# Editing a nanobody against a Bacillota amidoligase

The target is an amidoligase from Bacillota.

Target sequence: MAGTEFLQGRFGIEIEMTGITRNKAANTVAKYLRGTVDKLYDSYDTHRITTEDGRVWTIVSDISILPQKKVNGENVSADKTYSVELISPILTYNEDIETLQEIVRNLRNAGAFSERQNRTGVHYLK

Starting nanobody, numbered sequentially rather than by an antibody scheme: QVQLQESGGGLVQAGGSLRLSCAASGSILSLSDLGWYRQAPGKQREFVAISTTGSTKAAGSVKGRFTISRDNAKNTVYLQMNSLEPEDTAVYYCNVQRRWGEYWGQGTQVTVSA

Folding the sequences together gives this model.
């Protein structure tokens, strides 16, 4: 059964972005996943997206993200609601890679973008 | 490390009720997503109910019959199962997630007789 262990590997993803608000990002993700959004009203302005399979995607603020939006094709400063970090549940490559790719595409279509200092983190689970 | 111990399973007649419990080691539950999943023989494990820090959700097949709850002081999560049907027969697993930390119990058997 060699060759399928990579596809069964478990990982988590965190993606930093700006260009849209946390609320818009959460609704975008929830629409694609057919999930329910819950806003926690905590210091990170956390939004939780619970899907029908019981997994939870999380969106939070991140002080390291420079908030921006596009106006007439140019990046300009925006308020702190444009500091957006997406945190995935535990994913497996073979089950979730297409979903993850579509989430990123939907977020970009909704206005999300990354700057040089924004990062994508991958955390592989044992 | 977190250890989870389910209890409360057993044999029950259709229409009956059971309450499953899952005790966790440590005080991890207050900041965690808590779930119940089940697996019948020959089938894939399926979602039953989840309690997030924001809300609860139950699978459509058990909505209105099963209720998840938590008691953070006792470090325990519960699944109240009412109006049980033979199709609910399965091993029920407790699940705790905190970001990418994931913990599963060993399971408790629920058998519903006609």
């Amino acid at each position: 059964m060699a060759g399928t262990e990579f596809l069964q590997g478990r990982f988590g993803i965190e993606i930093e972005m700006t260009g849209i608000t946390r609320n818009k990002a959460a609704n975008t993700v929830a629409k694609y996943l057919r999930g329910t959004v819950d806003k926690l009203y905590d210091s990170y302005d956390t939004h939780r997206i619970t899907t029908e399979d019981g997994r939870v995607w999380t969106i939070v603020s991140d002080i390291s993200i420079l908030p921006q939006k596009k106006v007439n094709g140019e990046n300009v400063s925006a308020d702190k609601t444009y500091s957006v970090e997406l945190i995935s549940p535990i994913l497996t490559y073979n089950e979730d890679i297409e979903t993850l790719q579509e989430i990123v595409r939907n977020l970009r279509n909704a206005g999300a973008f990354s700057e040089r200092q924004n990062r994508t983190g991958v955390h592989y689970l044992k | 490390q977190v250890q989870l111990q389910e209890s409360g399973g057993g044999l029950v007649q259709a229409g009956g009720s059971l309450r499953l419990s899952c005790a966790a080691s440590g005080s991890i539950l207050s900041l965690s997503d808590l779930g119940w999943y089940r697996q019948a023989p020959g089938k894939q494990r399926e979602f039953v109910a989840i309690s997030t820090t924001g809300s609860t959700k139950a699978a459509g097949s058990v909505k209105g019959r099963f209720t998840i709850s938590r008691d953070n002081a006792k470090n325990t999560v519960y699944l109240q199962m009412n109006s049980l049907e033979p199709e609910d027969t399965a091993v029920y697993y407790c699940n705790v997630q905190r970001r990418w930390g994931e913990y599963w119990g060993q399971g408790t058997q629920v058998t519903v007789s006609a």

All structures and binding outcomes here are computed, not measured.

## Round 1: S55K

In terms of predicted binding, S55K is a step backward from the starting design, our first baseline. S55, in the binder's CDR2 loop, hydrogen-bonds to target D38. Lysine could in principle pair with that aspartate, but the variant cannot be placed reliably on the target, so its contacts are unknown. A long side chain may fit poorly here, and serine stays.

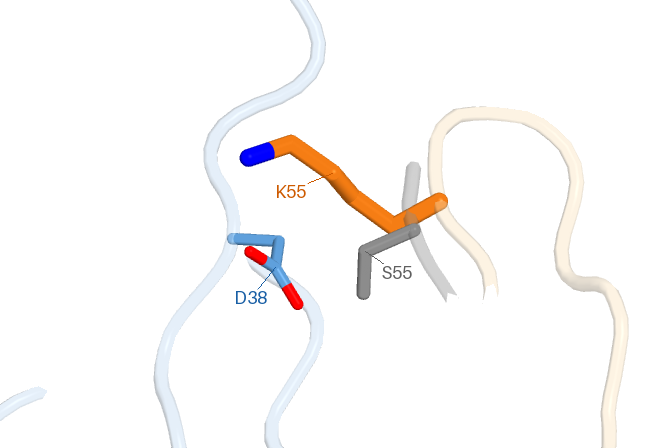
S55K beside target D38, with the old side chain in gray, the new one in orange and the target in blue. Dashes in these pictures mark polar contacts in a single prediction; some don't hold up in repeat predictions, and the text doesn't count them.

## Round 2: K57H

Predicted binding by the K57H variant far surpasses that of the baseline. The CDR2 lysine rests against target T50 and E52. Histidine keeps the T50 contact, trades E52 for target T36 and adds a hydrogen bond to target D38. Its compact ring, able both to pack and to hydrogen-bond, probably suits this polar patch better than a flexible lysine does. K57H joins the baseline.

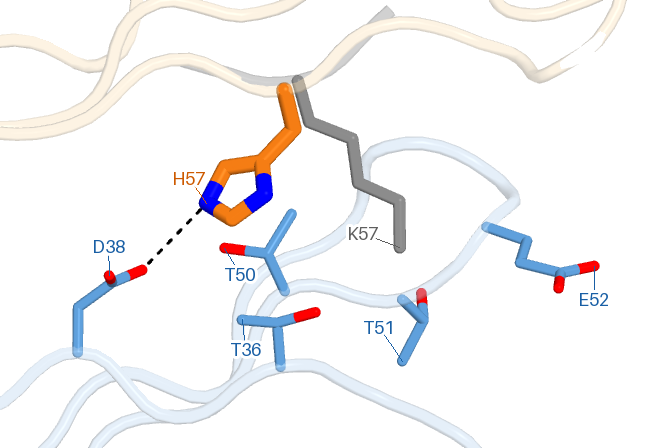
K57H with target T36, D38, T50, T51 and E52.

## Round 3: Q97E

Q97E is expected to make the nanobody less potent than the baseline at binding the target. Q97, in CDR3, has no persistent partner on the target, whereas glutamate lies against target I90. An isoleucine side chain cannot compensate a carboxylate for lost water, which may make this new contact costly. The edit is dropped.

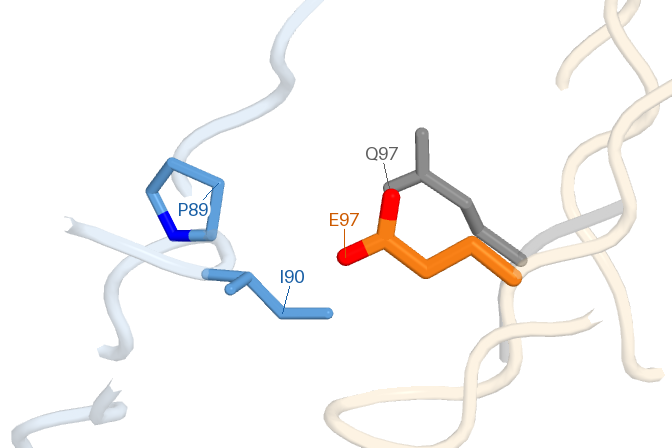
Q97E near target P89 and I90.

## Round 4: R99E

Compared with the baseline, R99E is predicted to reduce affinity sharply. R99, in CDR3, forms a salt bridge with target E14 and leans on target I87. Glutamate holds neither contact. It also brings a negative charge toward target E14, so repulsion may contribute to the loss. Arginine stays.

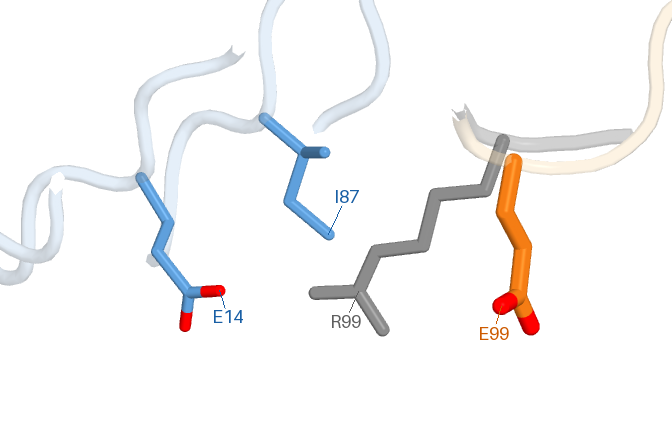
R99E with target E14 and I87.

## Round 5: L29I

Introduced into the baseline, L29I is a roughly neutral change for computed binding. Neither leucine nor isoleucine at this CDR1 position engages the target consistently. Exchanging similar hydrophobic side chains here plausibly leaves the interface undisturbed, and the baseline keeps L29.

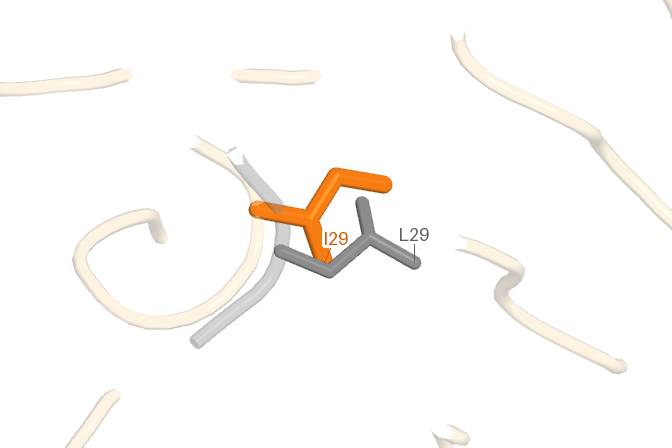
L29I, with no target residue near enough to be drawn.

## Round 6: D33V

With D33V installed, the nanobody is predicted to be a far poorer binder than the baseline. D33, in CDR1, makes a salt bridge with target R48. Valine is branched and nonpolar, with no way to pair with arginine. That mismatch may contribute, although the variant yields no trustworthy bound structure to inspect. D33 is retained.

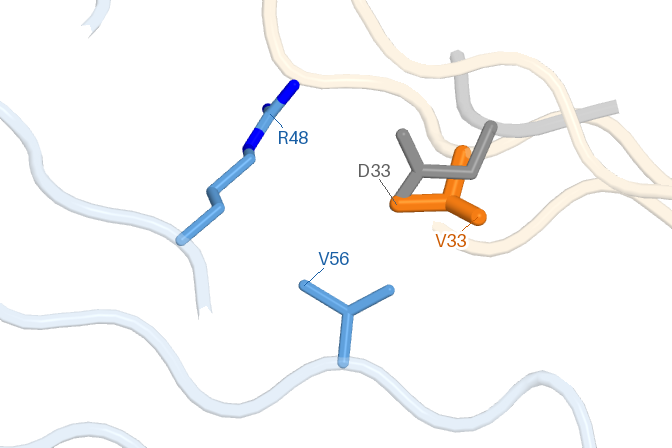
D33V with target R48 and V56.

## Round 7: R99N

For modelled binding, R99N is neither a clear gain nor a clear loss relative to the baseline. The short, neutral asparagine gives up this CDR3 position's salt bridge to target E14 and its packing against target I87, and finds no lasting replacement. Elsewhere, binder S55 gains packing against target D38, though it is unclear whether that compensates. The salt bridge appears dispensable in at least this setting, but the edit is not carried forward.

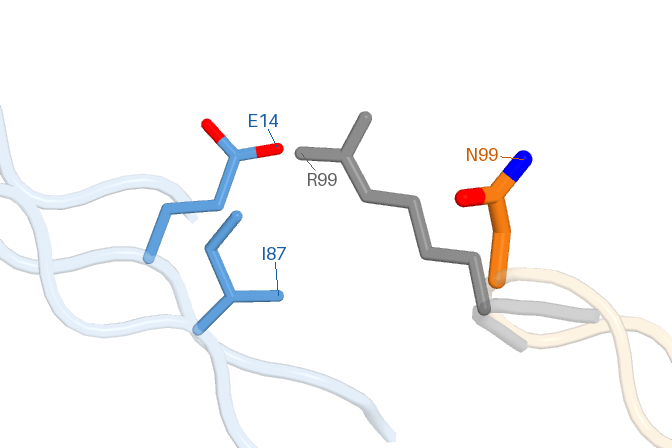
R99N alongside target E14 and I87.

## Round 8: R99Y

Computed binding by the R99Y variant trails that of the baseline. Tyrosine preserves the CDR3 contact with target I87 but loses the salt bridge to target E14. Asparagine loses both without an evident penalty, so missing contacts alone do not explain this result. The bulky, rigid ring may be harder to accommodate. R99 remains.

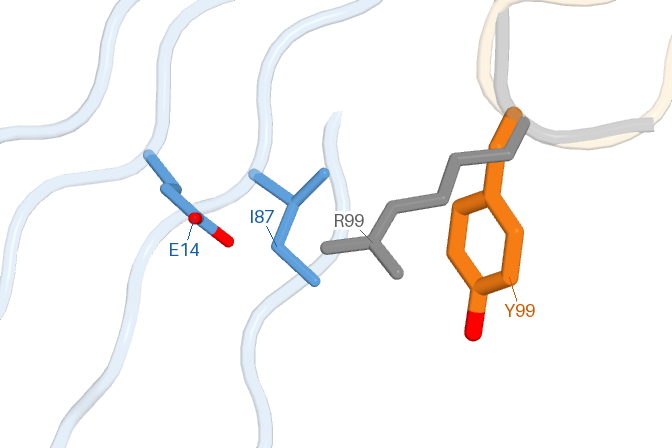
R99Y near target E14 and I87.

## Round 9: D33E

D33E is expected to render the nanobody much less potent at binding than the baseline. Glutamate keeps the CDR1 salt bridge with target R48 and even adds packing against target V56, so the contacts do not account for the loss. One possibility is that its extra methylene group strains the pairing or displaces the loop. Conserving a charge does not guarantee conserving the fit, and the edit is discarded.

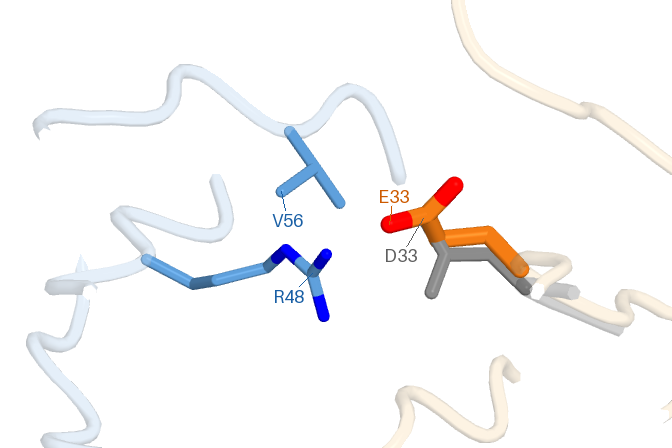
D33E beside target R48 and V56.

## Round 10: W100L

W100L is predicted to lower affinity greatly compared with the baseline. W100, in CDR3, nestles against target G12, I13, E14, I87, I90, H123 and L125, and hydrogen-bonds to the backbone of target S88. Leucine retains only the contact with H123. Although hydrophobic, it has neither the broad face of the indole ring nor its NH donor, which probably explains why it cannot stand in. Tryptophan stays.

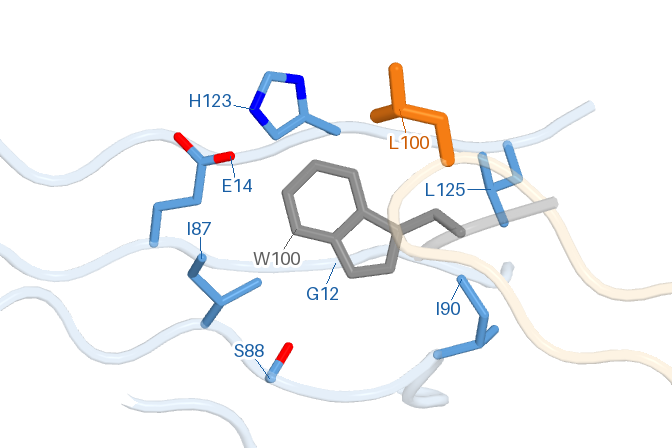
W100L among target G12, E14, I87, S88, I90, H123 and L125.

## Round 11: D33A

Placed in the baseline, D33A is a major setback for predicted binding. Alanine removes the CDR1 carboxylate that pairs with target R48, and no dependable bound arrangement emerges. A methyl group is unlikely to crowd its neighbors, so the result suggests that aspartate supplies something that small size alone cannot. The baseline is unchanged.

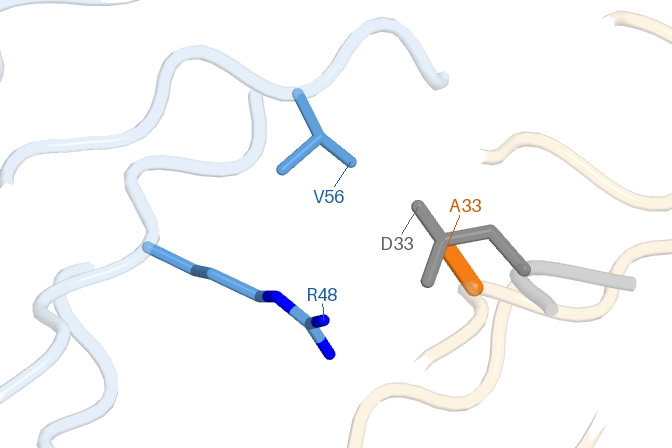
D33A near target R48 and V56.

## Round 12: R99S

Carrying R99S, the nanobody is expected to prove a far inferior binder to the baseline. Serine loses the CDR3 contacts with target E14 and I87, while binder framework residue F47 picks up a contact with target E52. Asparagine sheds the same contacts with little effect, so they leave the difference unexplained. The two residues might support different loop shapes. Arginine is kept.

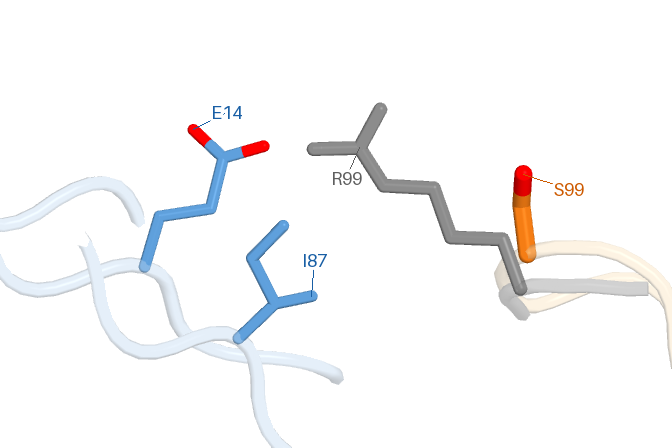
R99S beside target E14 and I87.

## Round 13: D33W

In terms of computed binding, D33W is a large step backward from the baseline. A bulky, uncharged ring replaces the CDR1 aspartate that pairs with target R48. Both crowding and the loss of a well-placed charge could matter, but the modelled complex is too uncertain to tell. The edit is set aside.

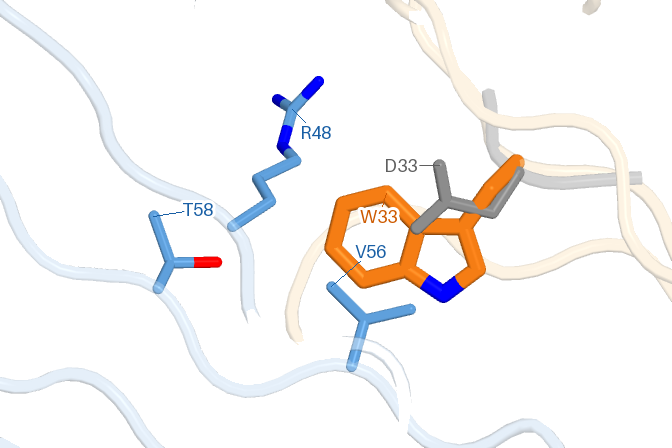
D33W with target R48, V56 and T58.

## Round 14: D33G

Predicted binding by the D33G variant falls far behind that of the baseline. Glycine loses the salt bridge to target R48 and makes no stable contact of its own. Elsewhere, binder Y37 and Q97 gain hydrogen bonds to the backbones of target D53 and G54, respectively, and binder F47 meets target E52. These additions apparently cannot replace the aspartate, and glycine may also loosen CDR1. D33 stays.

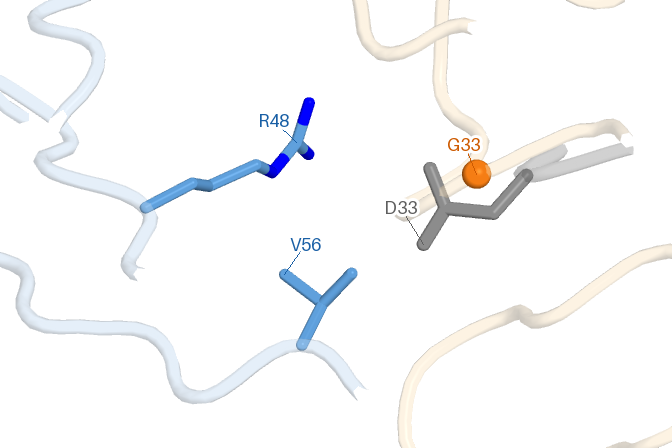
D33G alongside target R48 and V56.

## Round 15: G101E

G101E is predicted to make the nanobody more potent at binding than the baseline. Neither glycine nor glutamate at this CDR3 position holds a sustained contact with the target, and neighboring binder W100 loses its contact with target L125. The contacts therefore offer no explanation for the gain. Replacing glycine might restrict the loop to shapes suited to binding, or the charge might act at a distance. The baseline becomes K57H/G101E.

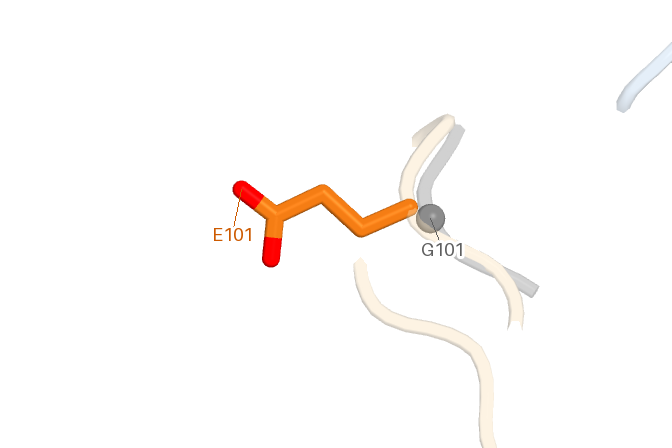
G101E, with no target residue close enough to appear.

## Round 16: S55Y

Relative to the new baseline, S55Y is predicted to reduce affinity. In place of serine's hydrogen bond to target D38, tyrosine lies against target D38, R48 and T50 and hydrogen-bonds to T50. Its CDR2 neighbor H57, however, loses its packing against target T36 and the hydrogen bonds it makes in this baseline to target D38 and T50. The larger side chain seems to compete with histidine for the same patch, so its new contacts come at a price. Serine is retained.

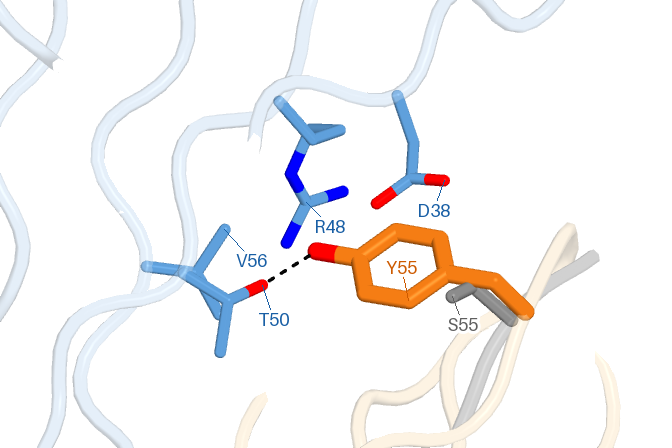
S55Y with target D38, R48, T50 and V56.

## Round 17: T53D

Introduced into the baseline, T53D is essentially neutral for modelled binding. Threonine at this CDR2 position sits against target L40, and aspartate does the same. The contact appears to tolerate either short side chain, and the baseline keeps T53.

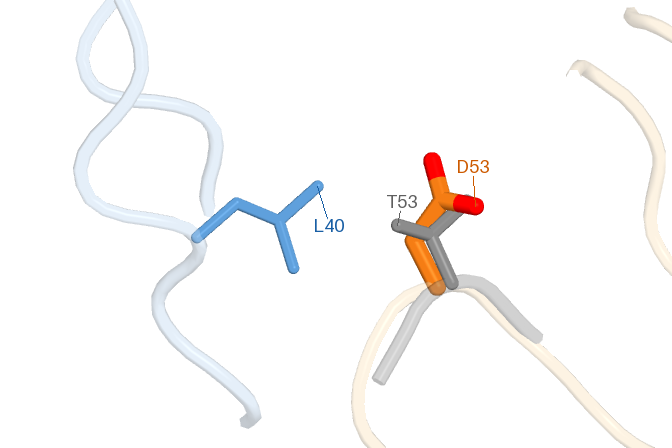
T53D beside target L40.

## The final design

The best design is K57H/G101E. Its interface is modelled with confidence, and it is predicted to bind far better than the starting nanobody.

Final sequence: QVQLQESGGGLVQAGGSLRLSCAASGSILSLSDLGWYRQAPGKQREFVAISTTGSTHAAGSVKGRFTISRDNAKNTVYLQMNSLEPEDTAVYYCNVQRRWEEYWGQGTQVTVSA

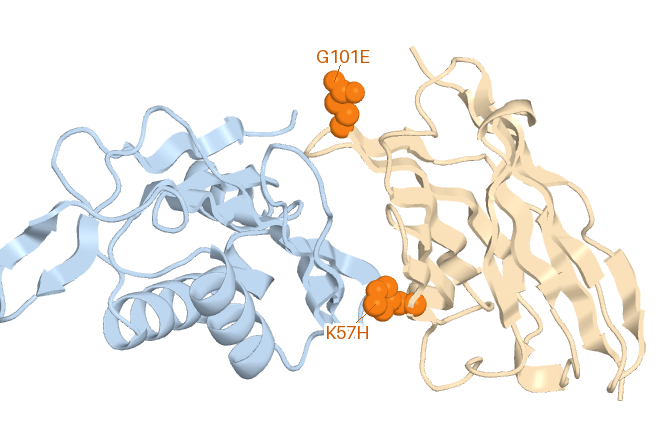
The whole final complex, with the target in pale blue, the binder in pale orange and the K57H/G101E side chains as orange spheres.

## What this target wants from a binder

The predictions favor aspartate at binder position 33, facing target R48, and tryptophan at binder position 100, spread over the surface around target I87, I90 and H123 and bonded to the backbone of target S88. Every replacement tried for D33, even glutamate, is heavily penalized, as is leucine in place of W100.

In CDR2, they favor histidine at 57 against target T36, D38 and T50, with a small serine at 55 rather than lysine or tyrosine. In CDR3, glutamate is preferred to glycine at 101, despite having no steady partner. Arginine at binder position 99 pairs with target E14, yet asparagine does about as well. Glutamate, serine and tyrosine are best avoided there, as is glutamate at binder position 97, beside target I90.

The modelled interface also includes binder F47 against target D53 and G54, and binder E102, which pairs with target R10 and touches target I90. Neither is edited, so their importance is untested. Binder positions 29 and 53 each tolerate the one replacement tried. Overall, the predictions favor side chains that fit their site and leave room for their neighbors over those that merely add contacts.